A methionine on a helix of the target lay at the centre of the binding site, flanked by other nonpolar side chains and a rim of charged ones. The target was a cyclic-phosphate processing Receiver domain-containing protein from the Microgenomates group, and the design was a 92-residue minibinder. All structures and effects described here were predicted, and none was measured.

Target sequence: MAIRKKIVLREGKLYIWLDDRWNDEASTDRRPPEGWMPVADFSELKSLVKRAMKKGVLLGGLSFDNDLGDGKKEGKDCAEWIVQNYPEWFLGDEILKVHSDNSSARPLIEGHFNDVIDERKHNLMVEMKKMKQSGETLGY

Starting binder sequence: SNERRPAEEVARENRPLAVALYKRHGLNESDARDLADEFKRSLLEAAATGSGRQGARFKAAGGRVSDDEFIEAAASFVLRNSRLIERLKAAQ

Co-folded model of the target and the binder:
Amino acid sequence: MAIRKKIVLREGKLYIWLDDRWNDEASTDRRPPEGWMPVADFSELKSLVKRAMKKGVLLGGLSFDNDLGDGKKEGKDCAEWIVQNYPEWFLGDEILKVHSDNSSARPLIEGHFNDVIDERKHNLMVEMKKMKQSGETLGY
Amino acid sequence: SNERRPAEEVARENRPLAVALYKRHGLNESDARDLADEFKRSLLEAAATGSGRQGARFKAAGGRVSDDEFIEAAASFVLRNSRLIERLKAAQ
Repeated sequence: MAIRKKIVLREGKLYIWLDDRWNDEASTDRRPPEGWMPVADFSELKSLVKRAMKKGVLLGGLSFDNDLGDGKKEGKDCAEWIVQNYPEWFLGDEILKVHSDNSSARPLIEGHFNDVIDERKHNLMVEMKKMKQSGETLGY
Repeated sequence: SNERRPAEEVARENRPLAVALYKRHGLNESDARDLADEFKRSLLEAAATGSGRQGARFKAAGGRVSDDEFIEAAASFVLRNSRLIERLKAAQ
């Protein structure tokens, strides 16, 4: 039987800090802010997210680094995975940040986060425009 | 047309659209009307005070919004209130 980390919530929401050096004694600037749950890699992220979704936990924020160590999926791959598999988790009021020094990876991670919010908002706007222009007939 | 008009006018004219949207998301007539009125109040406050990103734009435009801007604000409001909408549906 595995002992799993308890999900820690801040004001009823989950805040995730993705950083392979979050527990490194020499990297005090890499530690999560108070109330943010650290995960070190893609495997830990997947486990935490799947448990949170099963429990109906709301997302409060994500803050991703990109470089997660040799041979590991990067933060940009993690961002892609979460928005592709759990787009409904993104409600538009979350804190979505990148804390990477990697100037080429930052826009990719930010892009995934912005795109999922924009797509959900866009779909609603298209629906509303259709409703305004012609009213929807209940078809069979 | 996408012409900006006073936010109260645009919200009044488009209130049936907001009510219809909430009913389509599963709310009964009463709750859909209440939520549409809460959205209207939130939009007018943002336009008057400049609160939030959209509010700053609306206040800079003299408290005026276009139909497209109303629709964008309404979509954002649905996303921000998805949990409330699910709770209201469950109570029906």

Binder helices 1 and 4 surrounded that methionine, Met128, with Leu17, Leu21, Ile71 and Ala74. Each trial made one replacement in the parent sequence, meaning the best binder up to that point, and only replacements that came out ahead were carried forward.

In trial 1, leucine in place of Arg83, on helix 4, left predicted binding about the same. Both side chains rested against target Leu58, so exchanging a charge for a nonpolar group brought no new partner.

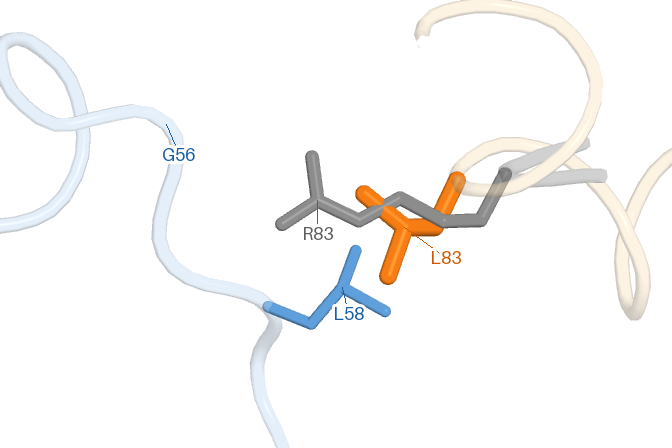
Leucine in place of Arg83 near target Gly56 and Leu58, with the old side chain gray, the new one orange and target residues blue. Throughout, dashed lines are the polar contacts of just the one model drawn; only those that persist from model to model count as bonds in the text.

Leucine in place of Ala74, on helix 4, came out ahead in the prediction in trial 2 and entered the parent sequence. Like alanine it touched target Met128, but its greater length may have filled the space better. On binder helix 1, Leu21 and His25 also gained contact with target Glu127, the histidine forming a hydrogen bond.

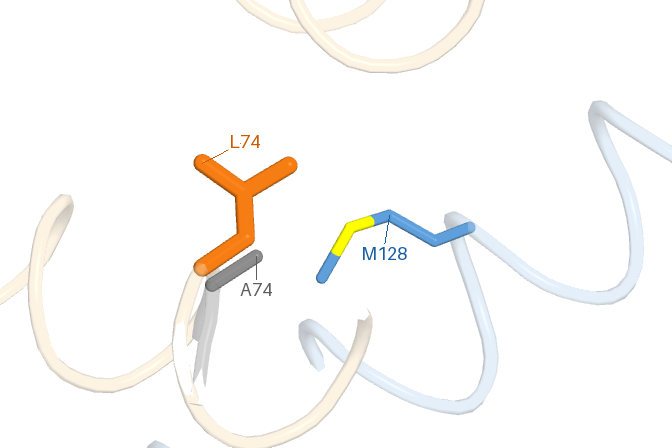
Leucine in place of Ala74, beside target Met128.

In trial 3, isoleucine in place of Leu74 was predicted to weaken binding. Contact with target Met128 persisted, while binder Asp68 lost its salt bridge to target Lys129. Isoleucine branches next to the backbone, a shape that may have fitted this helical position less well.

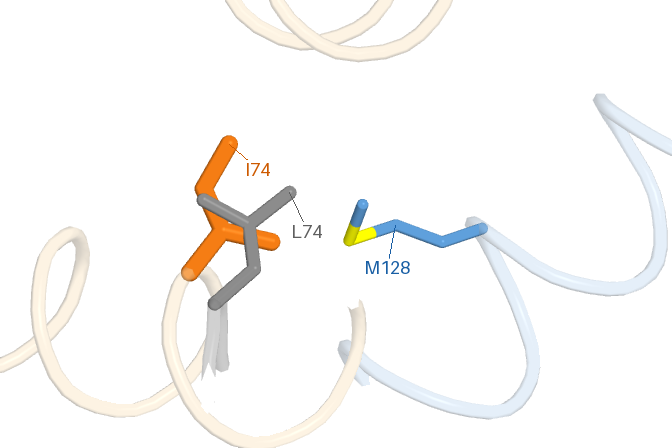
Isoleucine in place of Leu74, beside target Met128.

Trial 4 put aspartate in place of Ser76, on helix 4, and came out level in the prediction. Serine had only grazed target Lys121, whereas aspartate formed a salt bridge with it. Such pairs often add little when water competes for the charges.

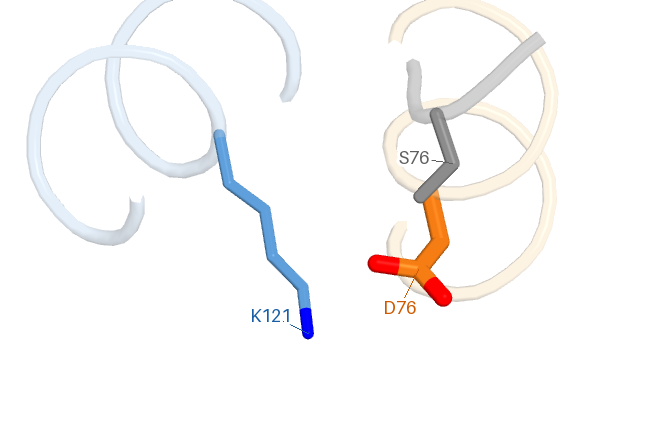
Aspartate in place of Ser76, with target Lys121.

Methionine in place of Lys23, on helix 1, made no appreciable difference to predicted binding in trial 5. Either long side chain lay against target Tyr140. Binder Arg83 also reached target Leu91, without evident benefit.

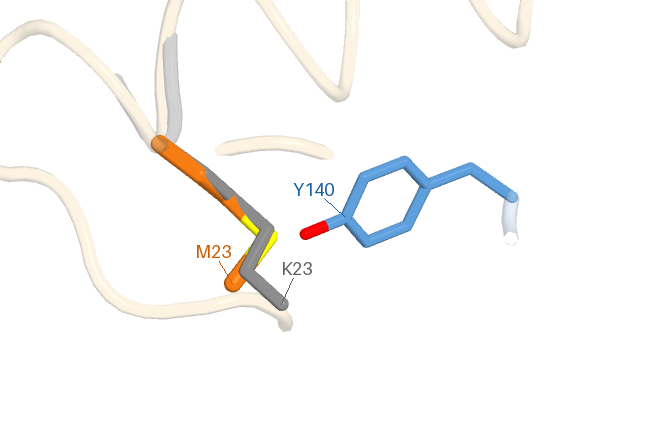
Methionine in place of Lys23 near target Tyr140, with the old binder laid onto the new pose.

In trial 6, alanine in place of Leu17, on helix 1, was predicted to weaken binding greatly. Leucine had spanned target Met128, Met131, Lys132 and Thr137, but alanine reached only Met128 and Lys132, probably leaving this largely nonpolar patch poorly filled. Binder Arg24 also lost its salt bridge to target Glu136.

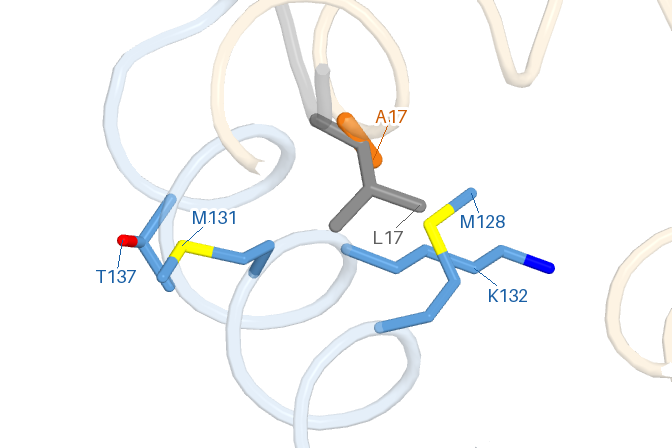
Alanine in place of Leu17, with target Met128, Met131, Lys132 and Thr137.

Tyrosine in place of Arg24, on helix 1, came out behind in the prediction in trial 7. Arginine had paired with target Glu127 and Glu136 while lying against Met131. Tyrosine merely brushed Met131, and the hydrogen bond from binder His25 to Glu127 disappeared. These acidic target residues appeared to favor a positive partner.

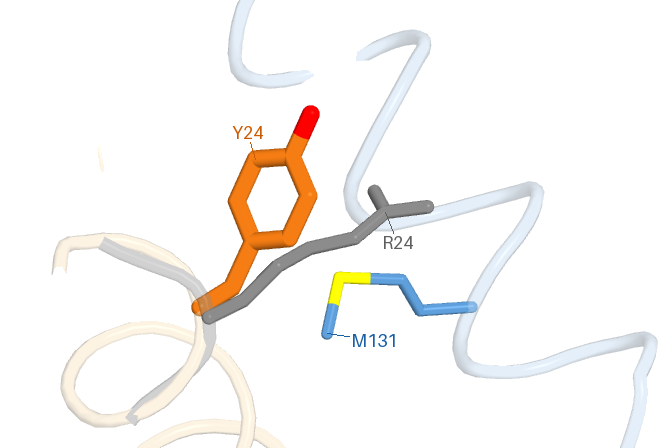
Tyrosine in place of Arg24 near target Met131, with the old binder laid onto the new pose.

In trial 8, proline in place of Arg83 was predicted to strengthen binding greatly, and it joined the parent sequence. Proline kept the contact with target Leu58 and added Leu91. Leucine here had not helped, nor had arginine reaching Leu91 in trial 5, so proline's compact ring or its constraint on the backbone may have mattered more than nonpolar contact alone.

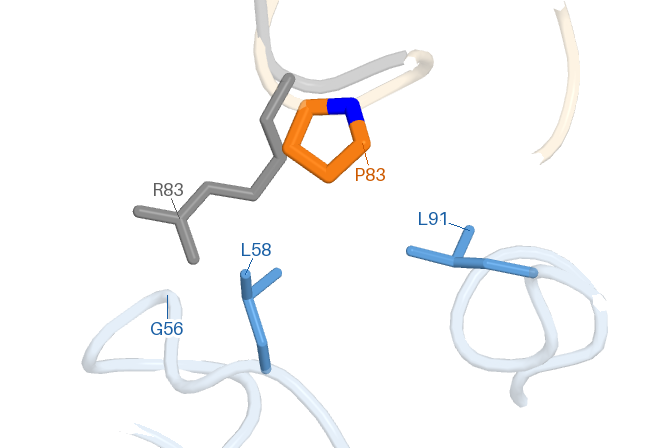
Proline in place of Arg83, with target Gly56, Leu58 and Leu91.

Trial 9 repeated aspartate in place of Ser76 on the new parent sequence, and predicted binding hardly moved. The salt bridge to target Lys121 formed again, and binder Arg53 gained a hydrogen bond to the backbone of target Gly92, but the added polar contacts brought no net advantage.

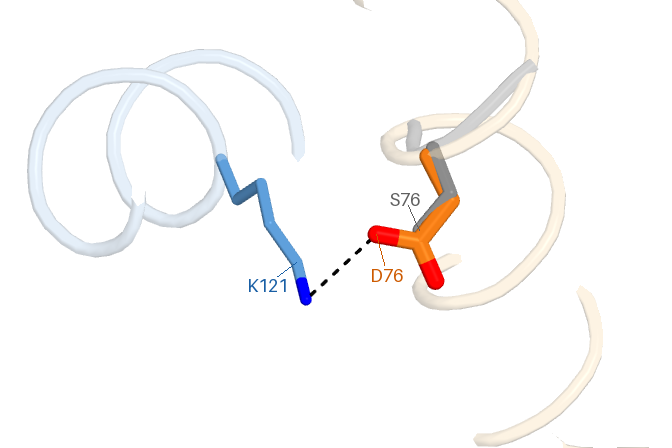
Aspartate in place of Ser76, beside target Lys121.

Asparagine in place of Leu74 came out level in the prediction in trial 10. It still touched target Met128, while binder Ala75 gained contact with target Lys121 and some peripheral contacts lapsed. Position 74 apparently did not require a strictly nonpolar side chain, perhaps because asparagine resembles leucine in shape.

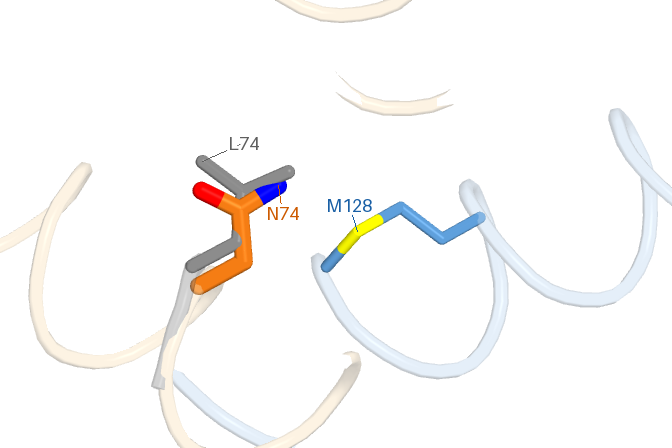
Asparagine in place of Leu74, beside target Met128.

In trial 11, methionine in place of Leu74 left predicted binding essentially unchanged. Contact with target Met128 remained, although binder Glu72 lost its salt bridge to target Lys121. Together, the variants suggested that position 74 suited a side chain larger than alanine with no branch next to the backbone.

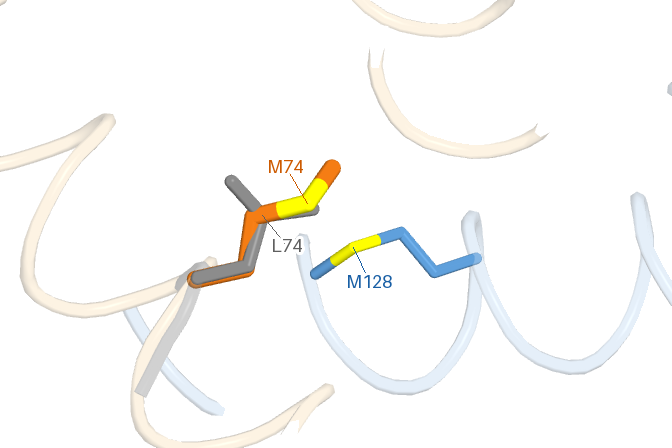
Methionine in place of Leu74, beside target Met128.

With glutamine in place of Leu17, trial 12 came out behind in the prediction. Glutamine kept only target Thr137, giving up Met128, Met131 and Lys132, and binder Val19 and Ala20 lost contact with target Tyr140. Its polar amide was probably a poor match for the methionines.

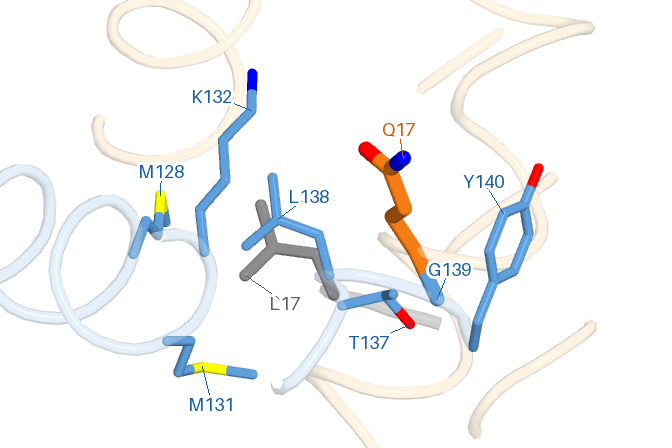
Glutamine in place of Leu17, with target residues including Met128, Met131, Lys132, Thr137 and Tyr140.

Asparagine in place of Pro16, on helix 1, had little predicted effect in trial 13. Proline had sat against target Thr137 and Tyr140, which asparagine only skimmed. Close packing from this position onto the target loop therefore seemed dispensable.

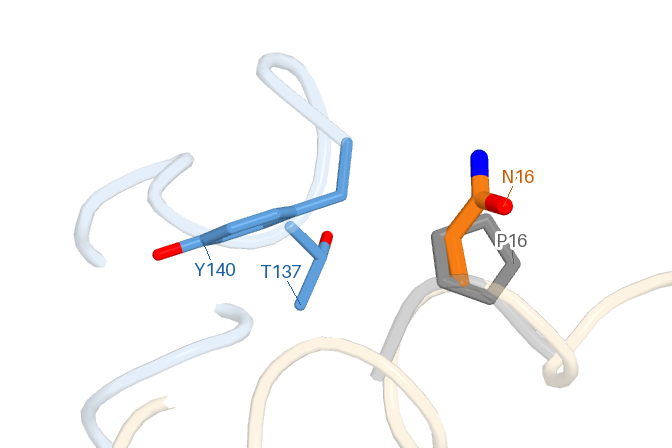
Asparagine in place of Pro16, with target Thr137 and Tyr140.

Trial 14 put arginine in place of Ala20, on helix 1, and came out neither ahead nor behind in the prediction. Alanine had touched target Thr137 and Tyr140, whereas arginine lay against Met131, and binder Pro16 and Leu17 also lost loop contacts. The gain may have offset the losses.

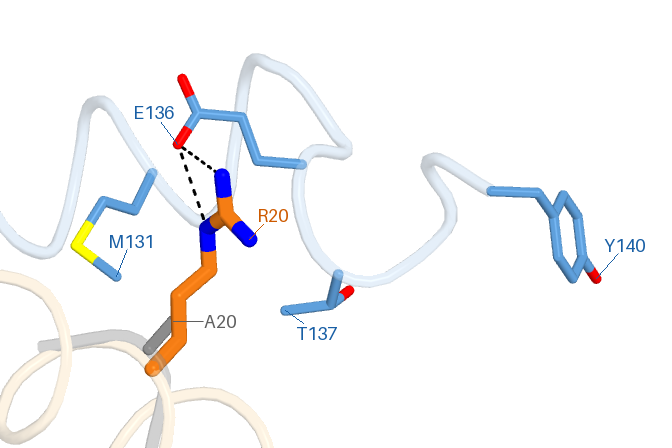
Arginine in place of Ala20, with target Met131, Glu136, Thr137 and Tyr140.

In trial 15, methionine in place of Leu17 roughly matched the parent sequence in the prediction. It retained target Met128, Lys132 and Thr137, though not Met131. Set beside alanine and glutamine, this suggested that position 17 needed both bulk and nonpolar character.

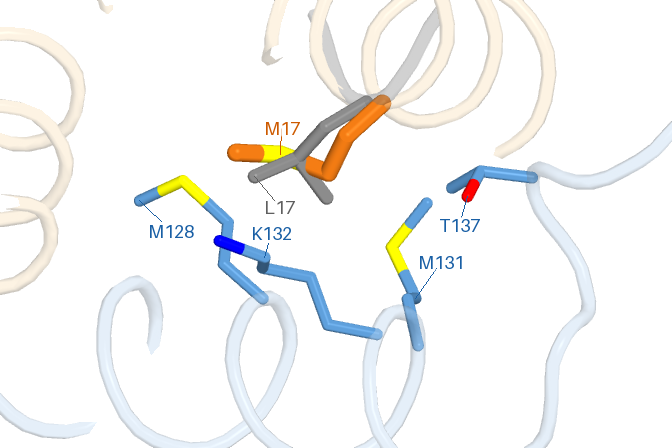
Methionine in place of Leu17, with target Met128, Met131, Lys132 and Thr137.

Valine in place of Ala20 left predicted binding about the same in trial 16. The larger side chain kept target Thr137 and Tyr140 and added Met131 and Glu136. However, binder Asp68 and Glu72 lost their salt bridges to target Lys129 and Lys121, possibly cancelling any benefit.

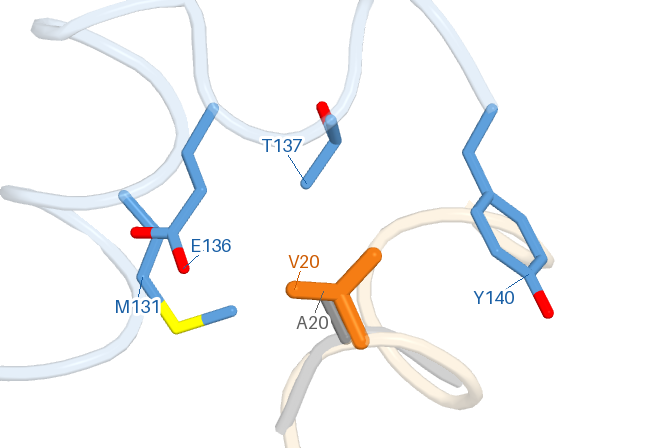
Valine in place of Ala20, with target Met131, Glu136, Thr137 and Tyr140.

In trial 17, tyrosine in place of Lys23 came out level in the prediction. Lysine had lain along target Tyr140, whereas the new ring made only glancing contact. As with methionine earlier, side-chain identity seemed to matter little here.

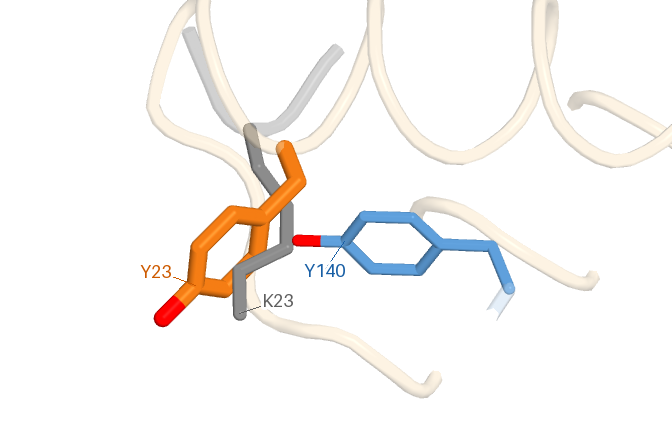
Tyrosine in place of Lys23, beside target Tyr140.

Tyrosine in place of Leu21, on helix 1, was predicted to strengthen binding in trial 18 and became part of the parent sequence. It kept target Glu127, Met128 and Met131 and extended to Leu124, while binder Ala75 and Val78 gained contact with Met128. Aromatic rings pack well against methionine, and a fuller core plausibly outweighed the losses, which included the contact of binder Leu17 with target Met131 and the salt bridge from binder Asp68 to target Lys129.

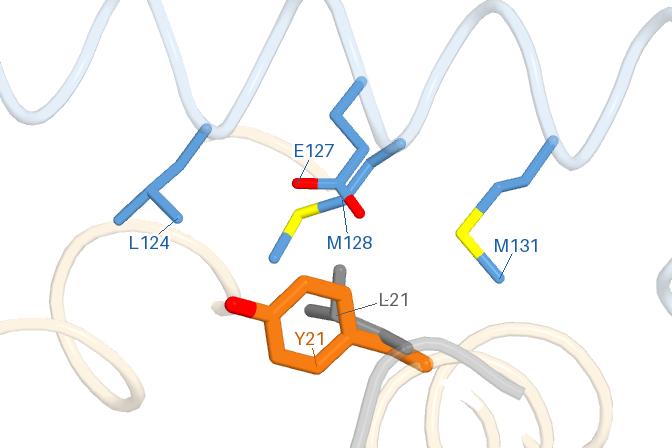
Tyrosine in place of Leu21, with target Leu124, Glu127, Met128 and Met131.

In trial 19, tyrosine in place of Asp67, on helix 4, produced no clear change in predicted binding. The salt bridge to target Lys132 gave way to faint contact with Lys129 and Lys132. In possible compensation, binder Asp68 and Glu72 regained their salt bridges, and the backbone of binder Arg80 hydrogen-bonded to that of target Leu91.

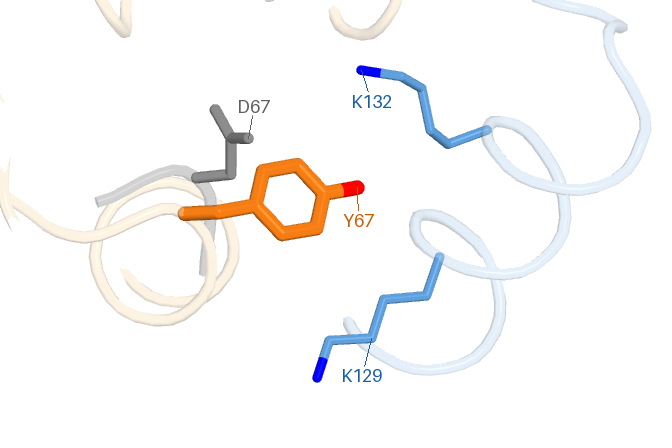
Tyrosine in place of Asp67, with target Lys129 and Lys132.

The best design was that of trial 18, which combined tyrosine in place of Leu21, leucine in place of Ala74 and proline in place of Arg83. It came out far ahead of the starting binder in the prediction, and its interface was modelled with confidence.

Final binder sequence: SNERRPAEEVARENRPLAVAYYKRHGLNESDARDLADEFKRSLLEAAATGSGRQGARFKAAGGRVSDDEFIEALASFVLRNSPLIERLKAAQ

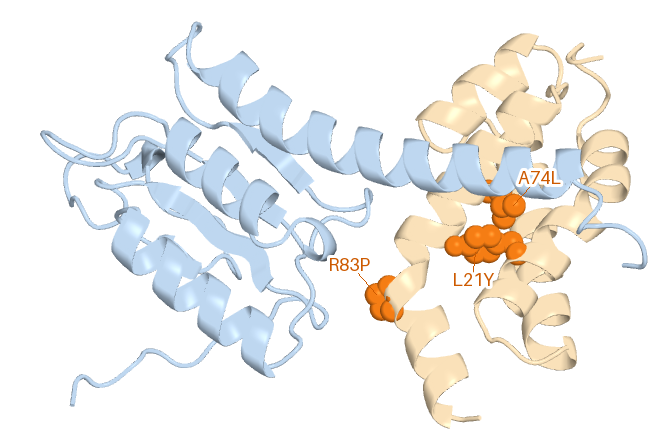
The whole final complex, with the target pale blue, the binder pale orange and side chains that differ from the start as orange spheres.

Overall, the predictions favored a binder that enclosed target Met128 and covered the neighboring Leu124 and Met131. On the binder, this meant leucine or methionine at position 17, tyrosine at 21, and leucine, methionine or asparagine at 74, supported by Ile71, Ala75 and Val78. Around that core, they favored arginine at 24 facing target Glu127 and Glu136, and proline at 83 against target Leu58 and Leu91. The replacements tried at binder positions 16, 20, 23, 67 and 76 made little difference, even when they added a salt bridge. The choices to avoid, according to the predictions, were a small or polar residue at 17, a branch next to the backbone at 74 and loss of the positive side chain at 24.